# Side-chain swaps in an antibody Fv against acylphosphatase

The target is acylphosphatase from Archaeoglobus fulgidus.

Target sequence: MIALEIYVSGNVQGVGFRYFTRRVARELGIKGYVKNLPDGRVYIYAVGEELTLDKFLSAVKSGPPLATVRGVEVKKAEIENYESFEVAY

Starting Fv, numbered sequentially along each chain: VH: EVQLVQSGAEVKKPGSSVKVSCKASGYTFTNVVDSWVRQAPGQGLEWMGVINSLFRTINYAQKFQGRVTITADESTSTAYMELSSLRSEDTAVYYCAREYAGAEEYFDYWGQGTLVTVSS VL: NFMLTQPHSVSESPGKTVTISCTRSSGSIDFSYVQWYQQRPGSAPTTVIYEDNERPSGVPDRFSGSIDSSSNSASLTISGLKTEDEADYYCQSRDDLTDELVFGGGTKLTVL

Folding the sequences together gives this model.
């Protein structure tokens, strides 16, 4: 189990990205949350097994149909306990 | 069993404020996500705002920005909605609704509603 | 924000099936989840569908939700209609940019 902070840039807000991310995370058993940042990026906090997080990152890099992902930054983070994966508002 | 119990009906004058409470009973809850929705007589549902104590965020509908304040006291399992500068068109039943954000689970709890009548 | 348009009323006989539509005016219906609420006269709303097609515990499986991306709409389908299903029904979605909740105007279901 590891925790990641993930910053997604591109045309990623207002196009269903957070809900796409939640759906993928829940299908994979990833815990954490996703939120929009004021600067136009999407922030993801994700906790899971390394191989599962690799699958999750691949899906995030693709995004939902109407999103354009230009970049993804990944940092290791401290593990925090979440019951599921949520969209933060 | 979880119940949301709201404070009683109120009659208010234009220009005043009202504060409605919404208390969860049945057990202590964590990660309060409380939305407030109102319904004018004979009308549909209108969302006012939400407080999310898990992420420490508050979001207000633009229509109410500047007039509405939503707070929560986790120690008493109580959320509050205060609406200021009341007008006659604010006459409505005010509901709190609590959301649980589980992956495979959803429980939906609505308070019984609080009638606020604004009249001169 | 966008609008969610519902028919003002629908009616159908007991035992039959009814579908209530909810059409989004701008942006995609797929951008966020759709919820459905039932409200009986004099009562608070209750959730009958969340996340497009999921039922809360205690909601019978004759209630179902669906999304039609091509018509930019959601639908609530109630099969095996009962007189207790007579109520107002509201769809609701969230604006994925502003995070505001948007309710449809409501549909009165009459069971005759």
């Amino acid at each position: 189990m590891i925790a990641l902070e993930i910053y997604v840039s591109g045309n990623v807000q207002g196009v269903g990205f957070r809900y796409f991310t939640r759906r993928v995370a829940r299908e994979l058993g990833i815990k954490g949350y996703v939120k929009n940042l004021p600067d136009g990026r999407v922030y993801i906090y994700a906790v899971g097994e390394e191989l599962t997080l690799d699958k999750f990152l691949s899906a995030v890099k693709s995004g939902p149909p109407l999103a354009t992902v230009r970049g993804v930054e990944v940092k290791k983070a401290e593990i925090e306990n979440y019951e599921s994966f949520e969209v933060a508002y | 069993e979880v119940q949301l119990v709201q404070s009683g009906a109120e009659v208010k004058k234009p220009g005043s404020s009202v504060k409605v409470s919404c208390k969860a009973s049945g057990y202590t809850f964590t990660n309060v996500v409380d939305s407030w929705v109102r319904q004018a007589p004979g009308q549909g549902l209108e969302w006012m705002g939400v407080i999310n104590s898990l992420f420490r965020t508050i979001n207000y509908a633009q229509k109410f920005q500047g007039r509405v304040t939503i707070t929560a006291d986790e120690s008493t399992s109580t959320a509050y909605m205060e609406l200021s500068s009341l007008r006659s068109e604010d006459t409505a039943v005010y509901y709190c609704a609590r959301e649980y954000a589980g992956a495979e689970e959803y429980f939906d709890y609505w308070g019984q509603g609080t009638l606020v009548t604004v009249s001169s | 924000n966008f609008m969610l348009t519902q028919p003002h009323s629908v009616s159908e006989s007991p035992g039959k099936t009814v579908t209530i539509s909810c059409t989004r005016s701008s942006g995609s219906i797929d951008f966020s989840y759709v919820q459905w609420y039932q409200q009986r006269p004099g009562s608070a709303p209750t959730t009958v569908i969340y996340e497009d097609n999921e039922r809360p515990s205690g909601v019978p499986d004759r209630f179902s939700g669906s999304i039609d991306s091509s018509s930019n709409s959601a639908s609530l389908t109630i099969s095996g209609l009962k007189t207790e299903d007579e109520a107002d029904y509201y769809c609701q979605s969230r604006d994925d940019l502003t995070d505001e909740l948007v309710f449809g105007g409501g549909t009165k279901l009459t069971v005759l």

All structures and binding outcomes here are computed, and none is measured.

## VL Asp99 to Val

Our calculations indicate that this swap strongly disfavors complex formation. In CDR-L3, Asp99 forms a salt bridge with target Arg18 and rests against target Tyr89. Valine yields no reliable pose, plausibly because it cannot pair with the arginine.

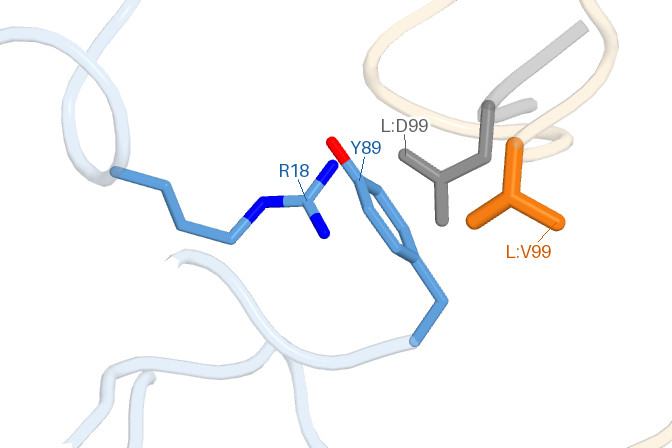
VL Asp99 to Val beside target Arg18 and Tyr89, with the old side chain gray, the new one orange and target residues blue. The close-ups each come from a single predicted structure, whose polar contacts are dashed; some don't hold up in repeat predictions, and the text doesn't count them.

## VL Arg94 to Gly and VL Leu97 to Thr

The predicted effect of this CDR-L3 pair on binding is strongly unfavorable. Arg94 hydrogen-bonds to target Tyr19 and contacts target Tyr89, while Leu97 covers target Gly14. The smaller replacements give no dependable complex, and their effects cannot be separated.

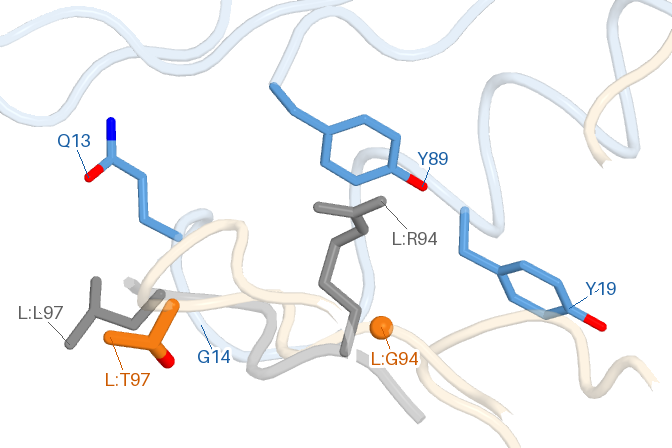
VL Arg94 to Gly and Leu97 to Thr, with target Gln13, Gly14, Tyr19 and Tyr89.

## VL Phe31 to Leu

This swap is expected to weaken the complex greatly. In CDR-L1, Phe31 lies across target Gly14, Val15, Gly16 and Leu66. With leucine the Fv cannot be placed confidently, suggesting that these loops need a broad, flat ring as well as hydrophobicity.

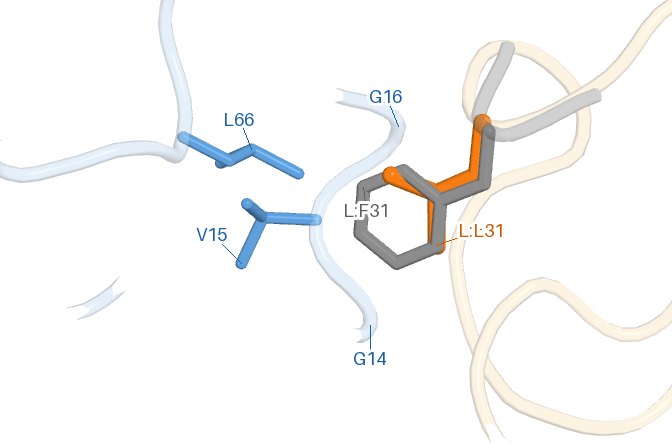
VL Phe31 to Leu, with target Gly14, Val15, Gly16 and Leu66.

## VH Phe55 to Trp and VL Phe31 to Ala

The calculations indicate that these swaps heavily disfavor association. VH Phe55, in CDR-H2, sits against target Tyr33, Glu86 and Ala88, and the variant has no trustworthy pose. Losing the VL Phe31 ring may suffice to explain this, so the tryptophan cannot be judged.

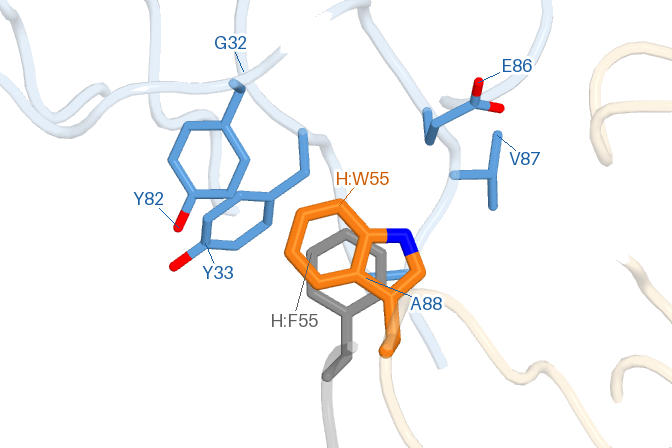
VH Phe55 to Trp, with target residues including Tyr33, Glu86 and Ala88.

## VL Ser32 to Thr

Evaluated for its effect on binding, this swap receives a favorable prediction. Both residues pack against target Tyr19 from CDR-L1. Threonine keeps the hydroxyl and adds a methyl group, which may fit the ring more closely. This variant becomes the parent sequence, against which subsequent swaps are compared.

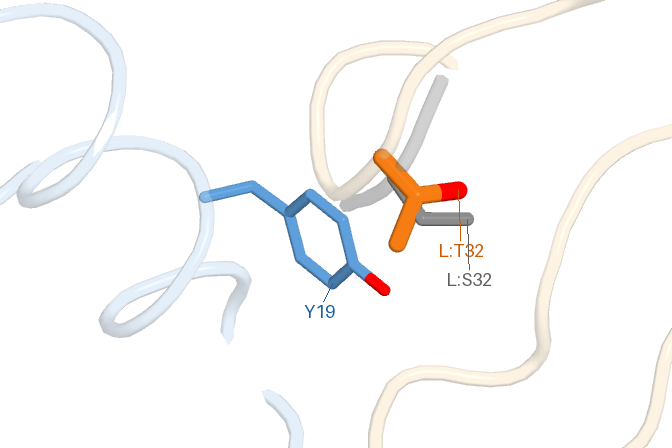
VL Ser32 to Thr, with target Tyr19.

## VH Phe107 to Glu

This swap is expected to strengthen the complex. Neither residue at this CDR-H3 position keeps steady contact with the target, but VL Tyr33 gains a hydrogen bond to target Arg22. The benefit is presumably indirect, perhaps through loop positioning. Glu107 joins the parent sequence.

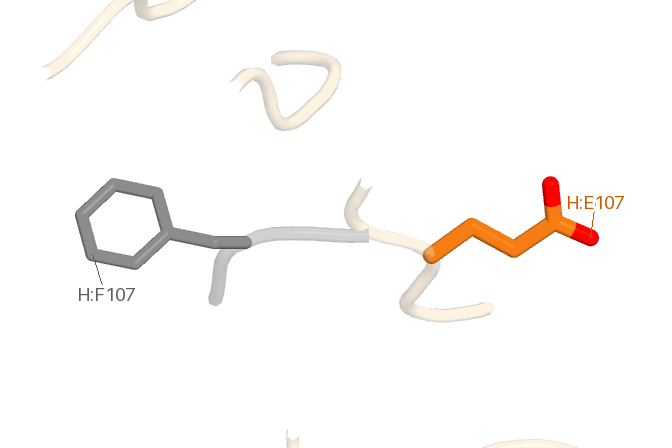
VH Phe107 to Glu, with the old binder laid onto the new pose and no target residue near enough to draw.

## VH Leu54 to Lys and VL Thr32 to Arg

Our calculations indicate that this pair strongly disfavors complex formation. VH Lys54 reaches target Tyr82, whereas leucine has no lasting contact. VL Arg32 still packs against target Tyr19 and adds a hydrogen bond to it, but brings positive charge near target Arg18. Meanwhile, VL Tyr33 loses its hydrogen bond to target Arg22, and VL Arg94 loses those to target Tyr19 and Tyr89. Repulsion and crowding are plausible causes, although neither swap is tested alone.

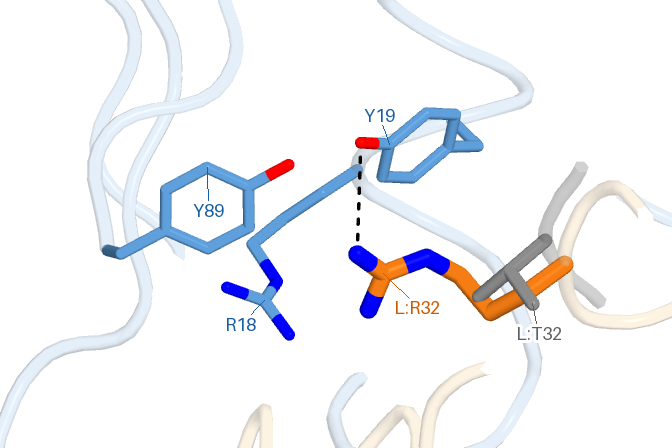
VL Thr32 to Arg, with target Arg18, Tyr19 and Tyr89.

## VL Arg94 to Tyr

The computed call on binding is strongly unfavorable. In the parent sequence, Arg94 hydrogen-bonds to target Tyr19 and Tyr89, whereas tyrosine gives no credible pose. A rigid, bulky ring may be hard to accommodate beside these two aromatic residues.

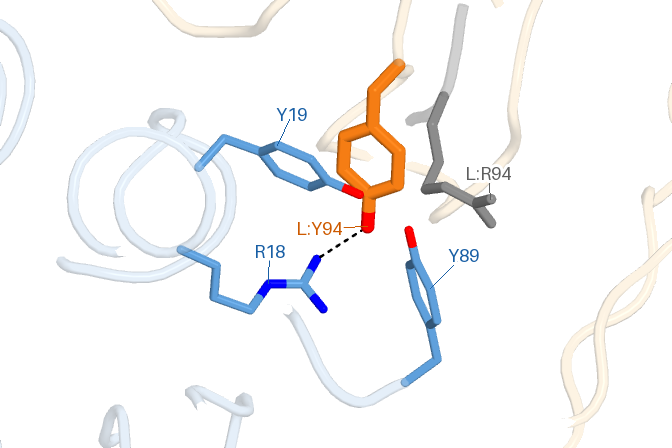
VL Arg94 to Tyr, with target Arg18, Tyr19 and Tyr89.

## VL Phe31 to Val and VL Asp99 to Tyr

Together these swaps are expected to weaken the complex severely. They remove the ring that covers target Val15, Gly16 and Leu66 and a carboxylate that pairs with target Arg18. No reliable pose emerges, consistent with the earlier single swaps at both positions.

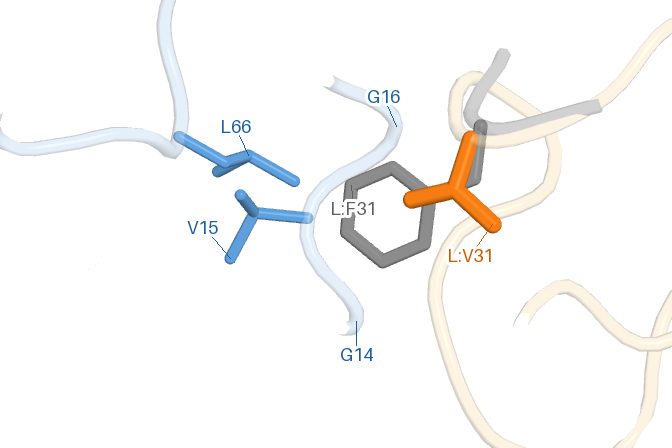
VL Phe31 to Val, with target Gly14, Val15, Gly16 and Leu66.

## VL Glu51 to Asp and VL Arg94 to Gly

Modelling indicates that this pair disfavors complex formation. The shorter acid in CDR-L2 keeps the salt bridge to target Arg22, but Gly94 gives up the contacts with target Tyr19 and Tyr89. VH Thr57 also loses its hydrogen bond to the target Tyr89 backbone. New packing, of VL Phe31 on target Gly14 and VL Asp96 on target Tyr19, apparently does not compensate.

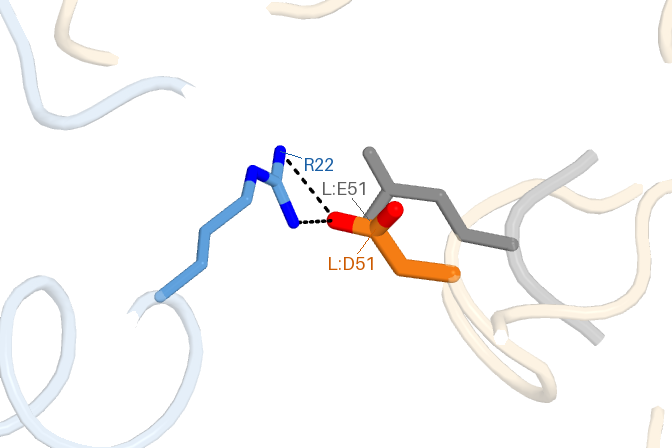
VL Glu51 to Asp, with target Arg22.

## VL Arg94 to Thr

The predicted effect on binding is about neutral. Threonine only grazes target Tyr19, giving up the arginine's hydrogen bonds. Bonds from VH Thr57 and VL Asp96 to the target backbone, at Tyr89 and Gly14 respectively, also disappear, while VL Asp96 gains packing against target Tyr19. The arginine's bonds thus seem dispensable, and fit may matter more here. The parent sequence retains Arg94.

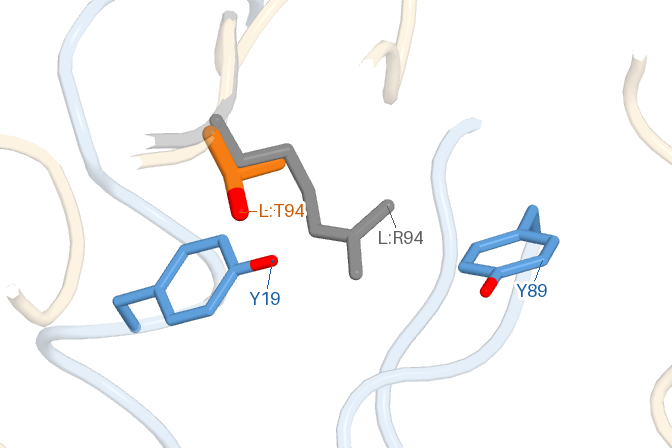
VL Arg94 to Thr, with target Tyr19 and Tyr89.

## VH Thr57 to Arg and VL Asp96 to Glu

This pair is expected to weaken the complex greatly. VH Arg57 preserves the threonine's contacts with target Tyr89. In CDR-L3, Asp96 hydrogen-bonds to the backbone of target Gly14, Val15 and Gly16 and forms a salt bridge with target Arg18. Glu96 loses these, keeping only packing on target Gly14 and a bond from its own backbone to target Arg18. The backbone of VL Asp30 gains a bond to target Arg23. The longer acid probably fits the target loop poorly, though the pair does not isolate it.

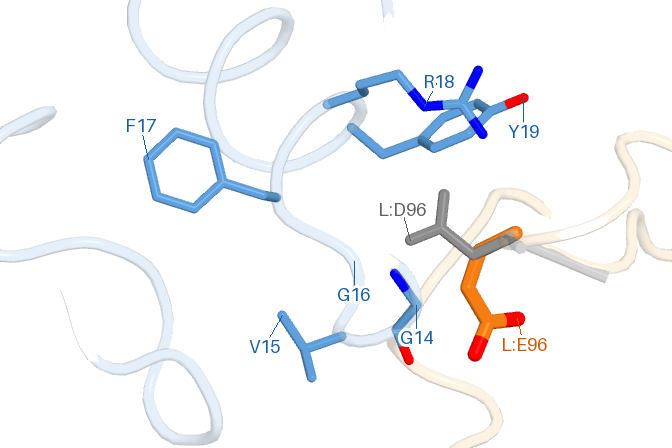
VL Asp96 to Glu, with target Gly14 through Tyr19.

## VL Asp96 to Leu

Our calculations indicate that this swap strongly disfavors complex formation. Leucine branches like aspartate, but its side chain can neither accept hydrogen bonds from the target loop nor pair with target Arg18. That likely explains why no convincing pose is found.

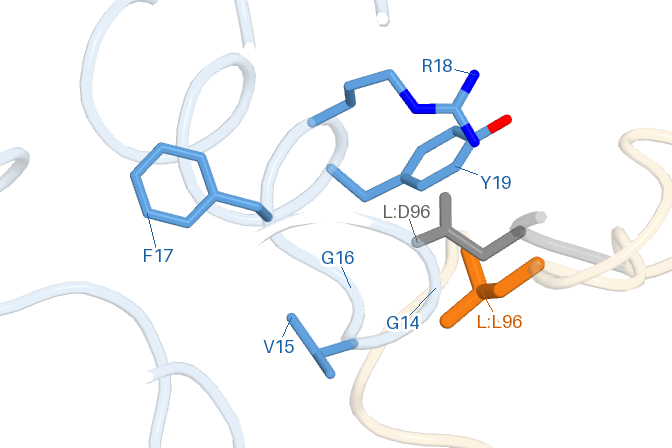
VL Asp96 to Leu, with target Gly14 through Tyr19.

## VH Asn52 to Tyr and VH Thr57 to Met

The binding prediction for this CDR-H2 pair is strongly unfavorable. Tyr52 packs against target Tyr89, which asparagine merely brushes. Met57 also packs there but lacks the threonine's hydrogen bond to the backbone, and VH Phe55 loses contact with target Glu86. The combined bulk may displace the loop.

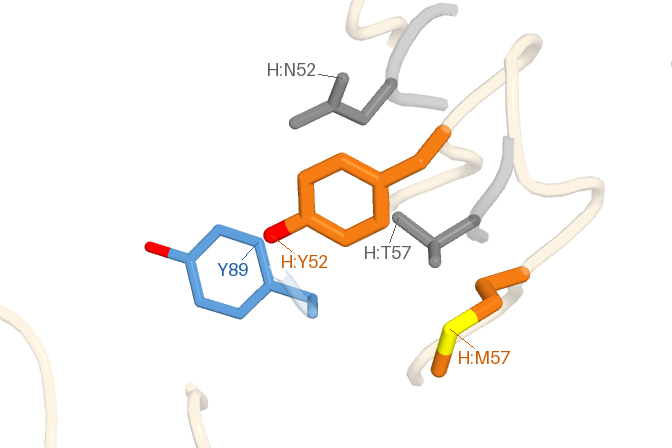
VH Asn52 to Tyr and Thr57 to Met, with target Tyr89.

## VH Asn59 to Ile and VH Ala103 to Ser

These swaps are expected to strengthen the complex. In CDR-H2, Ile59 turns a glancing contact with target Tyr89 into packing. In CDR-H3, Ser103 lightly touches target Glu83, Ser84 and Glu86, where alanine has no steady contact. VL Asp96 also gains packing against target Tyr19. Better hydrophobic cover of target Tyr89 is a plausible reason, but neither swap can take sole credit. Both enter the parent sequence.

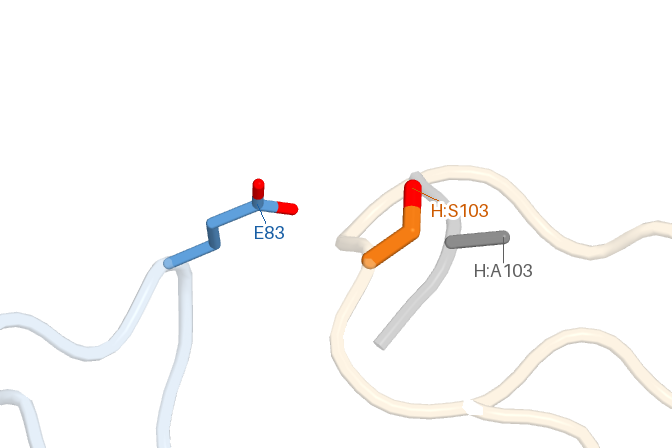
VH Ala103 to Ser, with target Glu83.

## VL Asp96 to Leu in the updated parent sequence

The calculations again indicate that leucine strongly disfavors association. Here Asp96 bonds to the backbone of target Val15 and Gly16 and pairs with target Arg18. Without it the pose is uncertain, so the new VH residues appear unable to compensate.

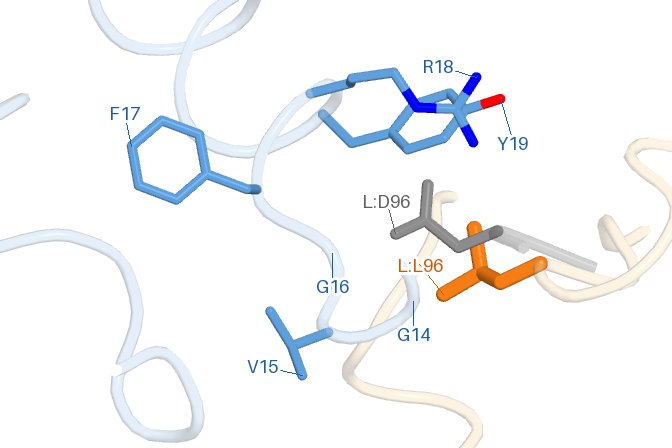
VL Asp96 to Leu, alongside target Gly14 through Tyr19.

## VL Asp96 to Gln

The computed effect on binding is strongly unfavorable. Glutamine keeps only packing against target Gly14, losing the hydrogen bonds and salt bridge. VL Tyr33 also parts from target Arg22 and VH Phe55 from target Glu86, although VH Leu54 now meets target Tyr82. Polarity alone seems no substitute for a short carboxylate.

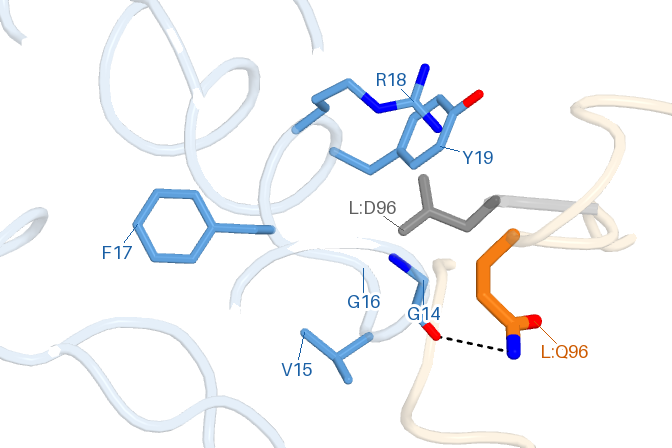
VL Asp96 to Gln, with target Gly14 through Tyr19.

## The design with VL Thr32 and VH Ile59, Ser103 and Glu107

The highest-ranked design combines VL Ser32 to Thr with VH Asn59 to Ile, Ala103 to Ser and Phe107 to Glu. Its predicted binding is far better than that of the starting Fv, and its interface is modelled with confidence.

Final sequence: VH: EVQLVQSGAEVKKPGSSVKVSCKASGYTFTNVVDSWVRQAPGQGLEWMGVINSLFRTIIYAQKFQGRVTITADESTSTAYMELSSLRSEDTAVYYCAREYAGSEEYEDYWGQGTLVTVSS VL: NFMLTQPHSVSESPGKTVTISCTRSSGSIDFTYVQWYQQRPGSAPTTVIYEDNERPSGVPDRFSGSIDSSSNSASLTISGLKTEDEADYYCQSRDDLTDELVFGGGTKLTVL

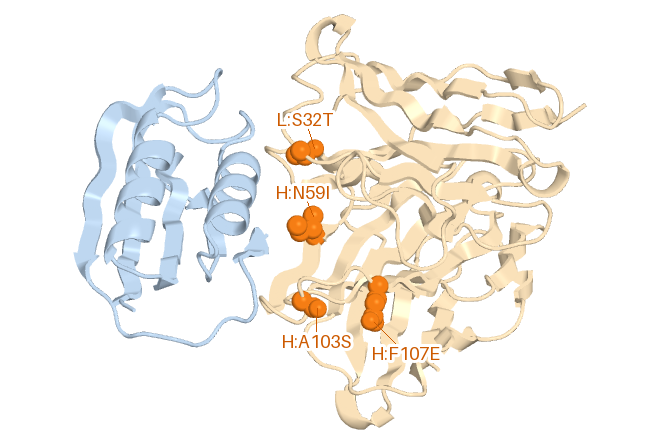
The whole final complex, with the target pale blue, the binder pale orange and side chains that differ from the start as orange spheres.

The predictions favor a binder anchored on the target segment from Gly14 to Arg18. This calls for aspartate at VL 96 to meet the backbone and the arginine, a second acid at VL 99, and an aromatic ring at VL 31. Along the target helix, a compact VL Thr32 suits target Tyr19, while VL Tyr33 contacts target Tyr19, Arg22 and Arg23. Further acids meet basic residues, with VL Glu51 pairing with target Arg22 and Arg26, and VH Glu104 with target Lys31. In CDR-H2, the favored arrangement places Phe55 against target Tyr33, Glu86 and Ala88, with a hydrogen-bonding Thr57 and a hydrophobic Ile59 at target Tyr89.

The same predictions argue against lengthening or neutralizing VL Asp96, removing the charge at VL 99, or using aliphatic residues at VL 31. VL 94 accepts arginine or threonine but not tyrosine. On the less direct evidence of paired swaps, glycine at VL 94, arginine at VL 32 and added bulk at both VH 52 and VH 57 are also best avoided.